# A nanobody against antibiotic biosynthesis monooxygenase

Our target, an antibiotic biosynthesis monooxygenase from Actinomycetes: MYARVSTYEGSAEDYDRGLEKMKSDIVPQVNDMPGCKGILSMVDRSSGRSLSITLWDSEDAMASTREHANRVRSDAAASTGATITNVAEYEVGVAELS

Our starting nanobody, numbered sequentially like the target: QVQLQESGGGLVQAGGSLRLSCAVSGSVFSIDFVDWYRQAPGKQRELVASLFSSGSTDYADSVKGRFTITRDNAKNTVYLQMNSLKPEDTAVYYCHALVGLGPGGRSYPSYWGQGTQVTVSS

The site has two parts: a helical face of the target, including Glu67, Asn70, Arg71 and Ser74, and a strand from Thr83 to Glu89. The binder's CDR1 and CDR2 loops meet the helix, while CDR3 pairs with the strand. Every structure and outcome here is computed, without experimental confirmation.

We compare each candidate with the reference, the best design so far. Substituted residues are always the binder's, and the partners they touch are the target's.

## Thr98 and Arg107

We begin in CDR3, with threonine in place of Leu98, which rests against Val87, and arginine in place of Ser107, which hydrogen-bonds to Asn86. The candidate is predicted to underperform the reference badly. No reliable complex emerges. Losing a hydrophobic contact may matter, but either substitution could be responsible.

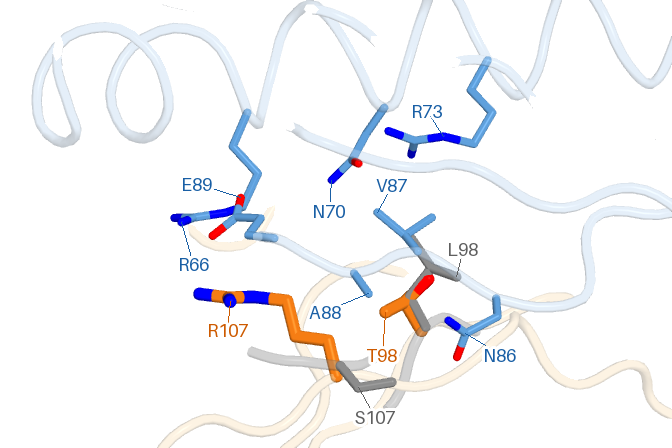
Thr98 and Arg107 overlaid on the earlier pose near target Asn86 and Val87, with old side chains gray, new ones orange and target residues blue. In every panel, a dashed line is a polar contact in that particular model; a bond that most other predictions lack is treated as absent in the text.

## Met33 and Ala110

Next comes methionine in place of Phe33, against Asn70, and alanine in place of Ser110, which bonds to the backbones of Ile84 and Thr85. The model says the interface strengthens, so we keep both. Met33 still touches Asn70. Ala110 retains the backbone pairing with Thr85 and adds packing against Ile84, which may suit a small nonpolar group.

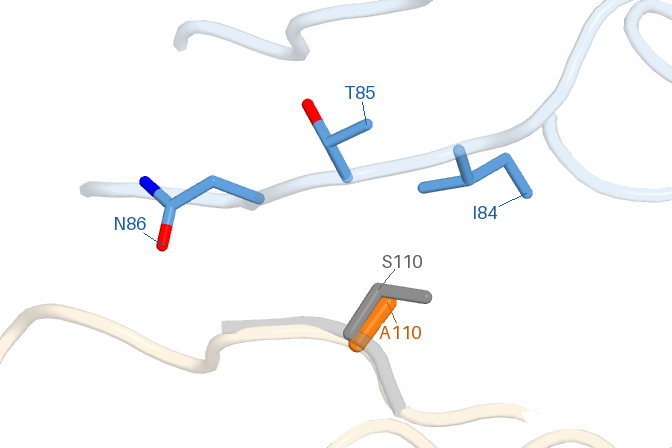
Alanine in place of Ser110, beside target Ile84, Thr85 and Asn86.

## Tyr32 and Asn107

Now take tyrosine in place of CDR1's Asp32, bonded to Asn70, and asparagine in place of Ser107, bonded to Asn86. For predicted binding, the pair is neutral, and the reference stays. Asn107 preserves its bond, while Tyr32 trades one for possibly compensating contact with Arg66 and Val87.

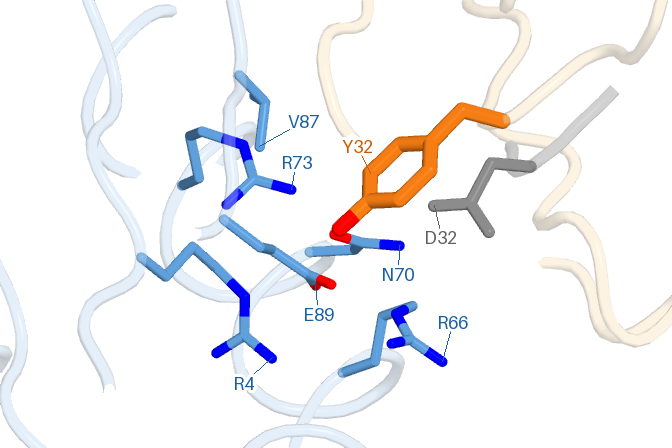
Tyrosine in place of Asp32, near target Arg66, Asn70 and Val87.

## Leu52 and Tyr53

In CDR2 we have leucine in place of Phe52, which lies across Glu67, Asn70 and Arg71, and tyrosine in place of Ser53, which has no stable partner. The binder ends up with worse predicted binding. Leu52 loses Asn70, and Tyr53 only grazes Glu67, so its bulk apparently buys little.

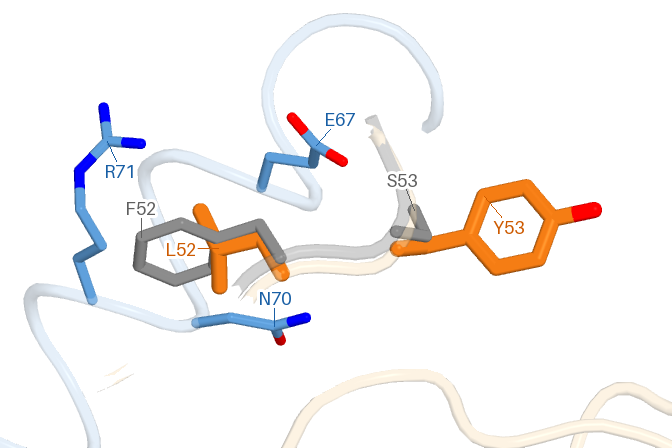
Leu52 and Tyr53 beside target Glu67, Asn70 and Arg71.

## His52 and Gln107

What about histidine in place of Phe52, on that same helical patch, with glutamine in place of Ser107, at Asn86? Modelled binding stays about as it is, and we keep the reference. Gln107 maintains the hydrogen bond. His52 also loses Asn70, suggesting that this loss alone does not explain the previous setback.

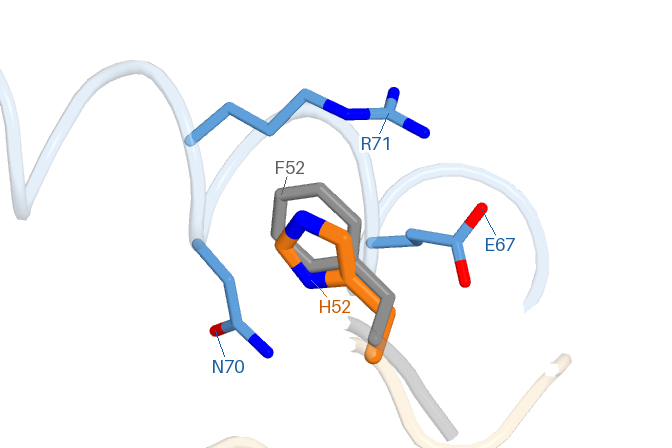
Histidine in place of Phe52, beside target Glu67, Asn70 and Arg71.

## Pro98

Here is proline in place of Leu98, the neighbor of Val87. The expected interface is far worse than the reference's, with no dependable pose. Proline removes leucine's reach and a backbone NH, so it may disrupt both packing and the base of CDR3.

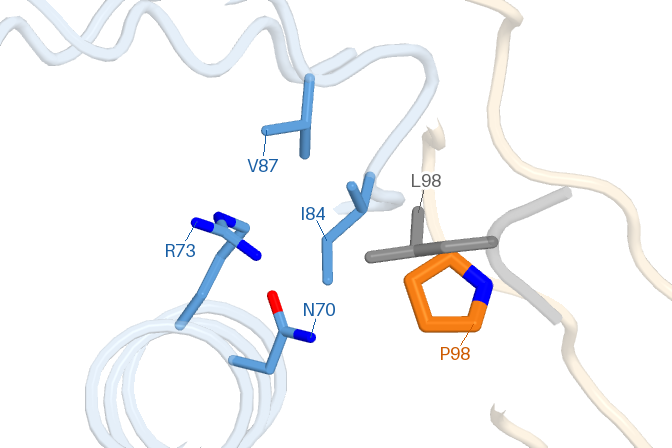
Proline in place of Leu98, overlaid on the earlier pose near target Ile84 and Val87.

## Gly32, Arg54 and Glu106

This candidate has glycine in place of Asp32, arginine in place of Ser54 and glutamate in place of Arg106. The originals bond to Asn70, bond to Glu67, and form salt bridges with Glu59 and Glu89, respectively. It is predicted to fall far short, and the model cannot place it convincingly. Repulsion between Glu106 and those two target glutamates is plausible, though not isolated.

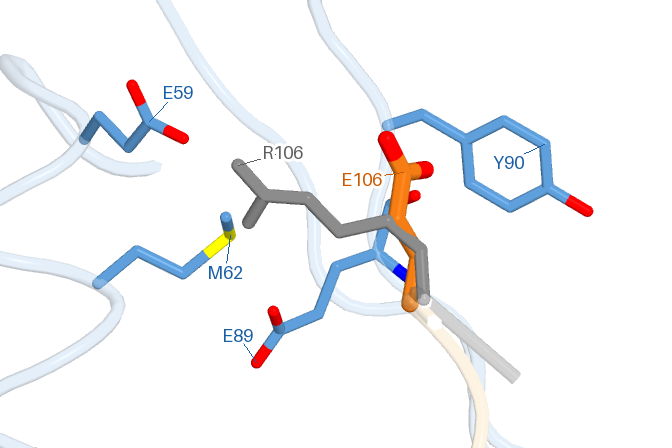
Glutamate in place of Arg106, overlaid on the earlier pose near target Glu59 and Glu89.

## Tyr54 and Ile107

Consider tyrosine in place of Ser54 and isoleucine in place of Ser107, hydrogen-bond partners of Glu67 and Asn86. The model says the interface weakens. Tyr54 holds Glu67 through backbone bonding and packing, but Ile107's side chain cannot hydrogen-bond. The binder's Asp35 also loses its bond to Ser74, so the cost may be spread out.

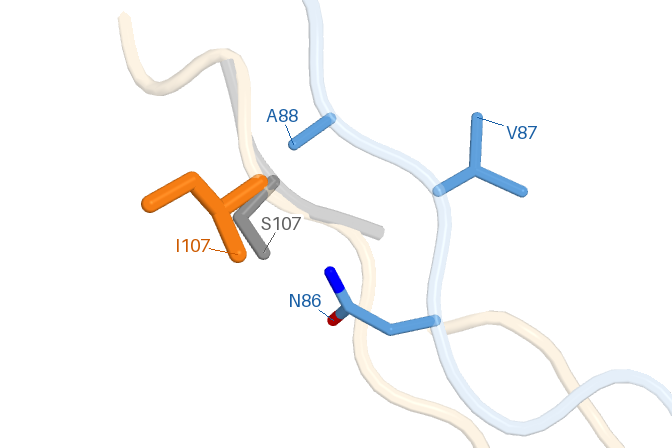
Isoleucine in place of Ser107, beside target Asn86, Val87 and Ala88.

## Ser32

We turn to serine in place of Asp32, which bonds to Asn70. For predicted binding, this is strongly detrimental. Yet Ser32 makes that bond too, and uncharged tyrosine was tolerated earlier. The contacts offer no explanation.

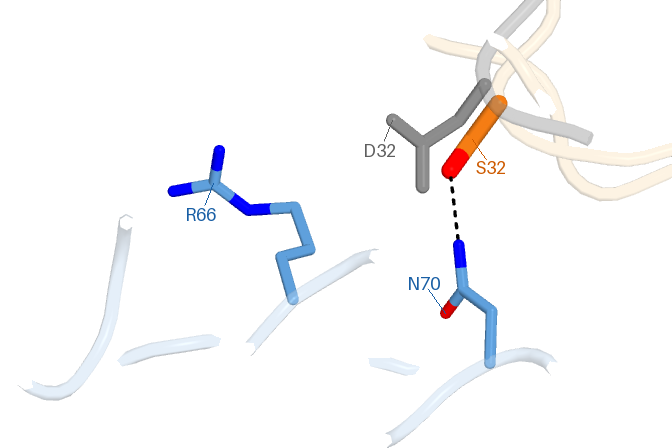
Serine in place of Asp32, near target Arg66 and Asn70.

## Trp108

Now tryptophan in place of CDR3's Tyr108, whose backbone pairs with Val87. The binder ends up with better predicted binding, and this becomes our reference. The pairing survives, and the larger ring spreads over Arg66, Val87 and Glu89. That coverage probably helps, although the binder's Asp32, Met33 and Asp35 lose helix contacts.

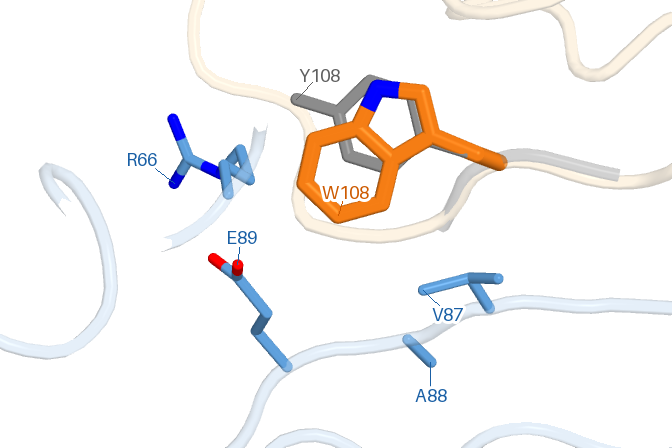
Tryptophan in place of Tyr108, against target Arg66, Val87 and Glu89.

## Arg50, Leu52 and Leu108

Next are arginine in place of Ser50, which brushes Ser74; leucine in place of Phe52, now on Asn70, Arg71 and Ser74; and leucine in place of Trp108, on Arg66, Val87 and Glu89. Modelled binding is essentially unchanged, so the reference stands. Leu52 keeps its partners, and Leu108 keeps only Val87. A new bond from Arg50 to Ser74 may help offset that.

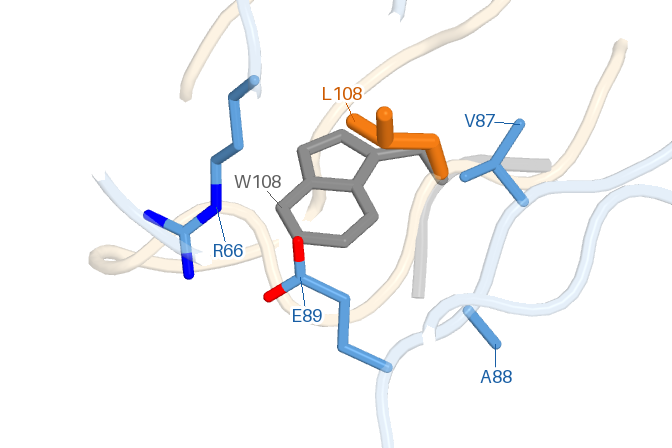
Leucine in place of Trp108, near target Arg66, Val87 and Glu89.

## Met53, Lys106 and Glu107

Take methionine in place of Ser53, now bonded to Glu67; lysine in place of Arg106, bridging Glu59 and Glu89; and glutamate in place of Ser107, now only skimming the strand. The expected interface is better than the reference's, and all three go forward. Met53 bonds to Glu67 through its backbone. Lys106 keeps the Glu59 salt bridge and backbone pairing with Glu89. Glu107 bonds to Asn86 and nestles against it and Ala88, a plausible source of the shared gain.

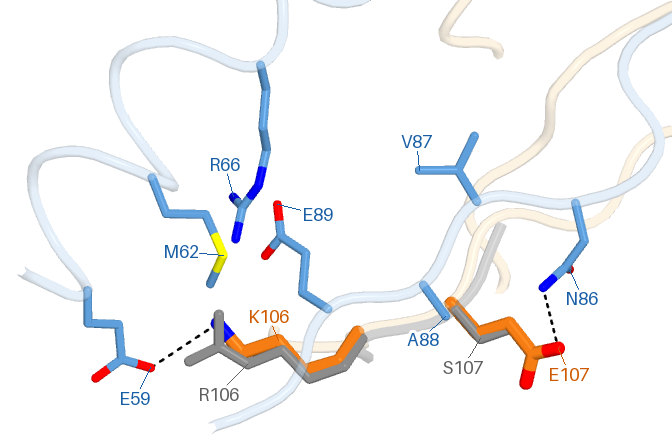
Lys106 and Glu107 near target Glu59, Asn86, Ala88 and Glu89.

## Asp50, Lys54 and Gly109

Here we have aspartate in place of Ser50, bonded to Ser74; lysine in place of Ser54, bonded to Glu67; and glycine in place of Pro109, lightly touching Thr85 and Asn86. The candidate is predicted to trail far behind. Asp50 keeps its bond, but Lys54 loses the side-chain bond and gains no salt bridge. Glycine may also loosen CDR3, where Lys106 and Glu107 lose some packing.

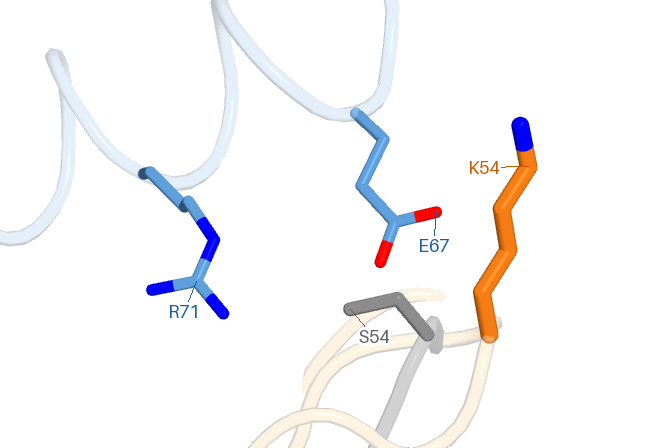
Lysine in place of Ser54, near target Glu67 and Arg71.

## Ala56 and Ala109

Now alanine in place of Ser56, at the fringe of Glu67 and Arg71, and alanine in place of Pro109, beside Thr85 and Asn86. The model says the interface holds steady, and we retain the reference. Both positions remain peripheral, and gains and losses elsewhere seem to cancel.

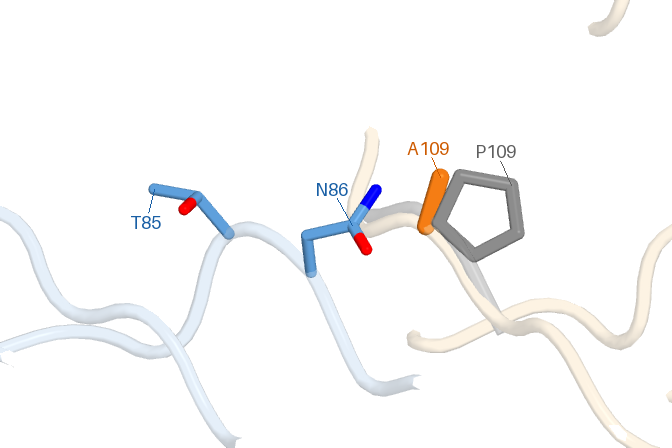
Alanine in place of Pro109, beside target Thr85 and Asn86.

## Asn54 and Thr102

Consider asparagine in place of Ser54, which bonds to and leans on Glu67, and threonine in place of CDR3's Gly102, which has no lasting contact. For predicted binding, the pair is beneficial, and we adopt it. Curiously, Asn54 only brushes Glu67, and Thr102 finds no partner. The benefit may be indirect: the binder's Met53 now settles against Glu67 and Asn70, bonding to the latter through its backbone.

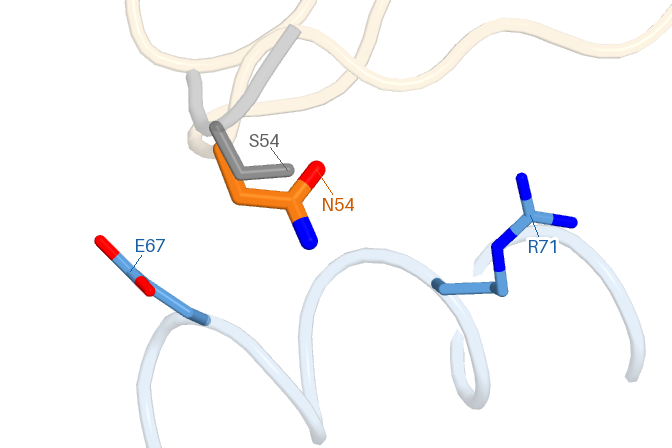
Asparagine in place of Ser54, near target Glu67 and Arg71.

## Gly50, Met107 and Val109

We come to glycine in place of Ser50, just touching Ser74; methionine in place of Glu107, engaging Asn86 and Ala88; and valine in place of Pro109, skimming Thr85 and Asn86. The binder ends up with much worse predicted binding. Gly50 loses contact and Val109 stays peripheral. Met107 drops the Asn86 bond, and Met53 lets go of Asn70, so both halves of the site probably suffer.

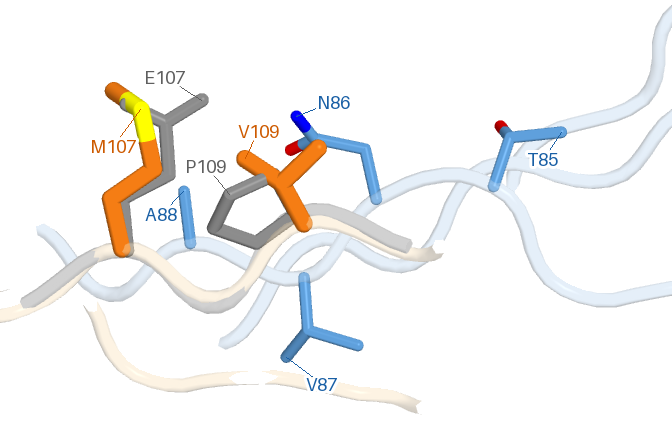
Met107 and Val109 along target Thr85, Asn86, Val87 and Ala88.

## What this target wants

Our best design carries Met33, Met53, Asn54, Thr102, Lys106, Glu107, Trp108 and Ala110, and is predicted, in a confident pose, to bind far better than the start.

Its sequence: QVQLQESGGGLVQAGGSLRLSCAVSGSVFSIDMVDWYRQAPGKQRELVASLFMNGSTDYADSVKGRFTITRDNAKNTVYLQMNSLKPEDTAVYYCHALVGLTPGGKEWPAYWGQGTQVTVSS

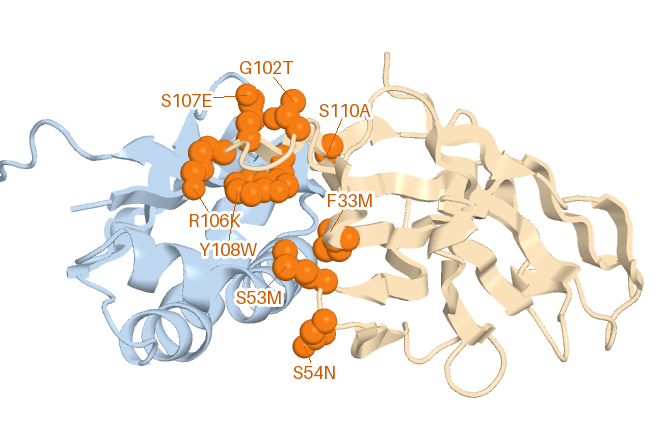
The final complex, with the target pale blue, the binder pale orange and the substituted side chains as orange spheres.

Along the strand, the predictions favor CDR3 backbone pairing from binder positions 106, 108 and 110 to the target's Glu89, Val87 and Thr85. They favor leucine at 98, a positive charge at 106 facing Glu59, a polar partner for Asn86 at 107, tryptophan at 108 and a small residue at 110.

On the helix, they favor hydrophobic coverage from the binder's Phe52, with some latitude, and Met53, while its Asp58 pairs with the target's Arg71.

They argue against proline at 98 and serine at 32. More tentatively, since these came with other substitutions, they disfavor threonine at 98, a negative charge at 106, nonpolar side chains at 107, and long or bulky ones at 54.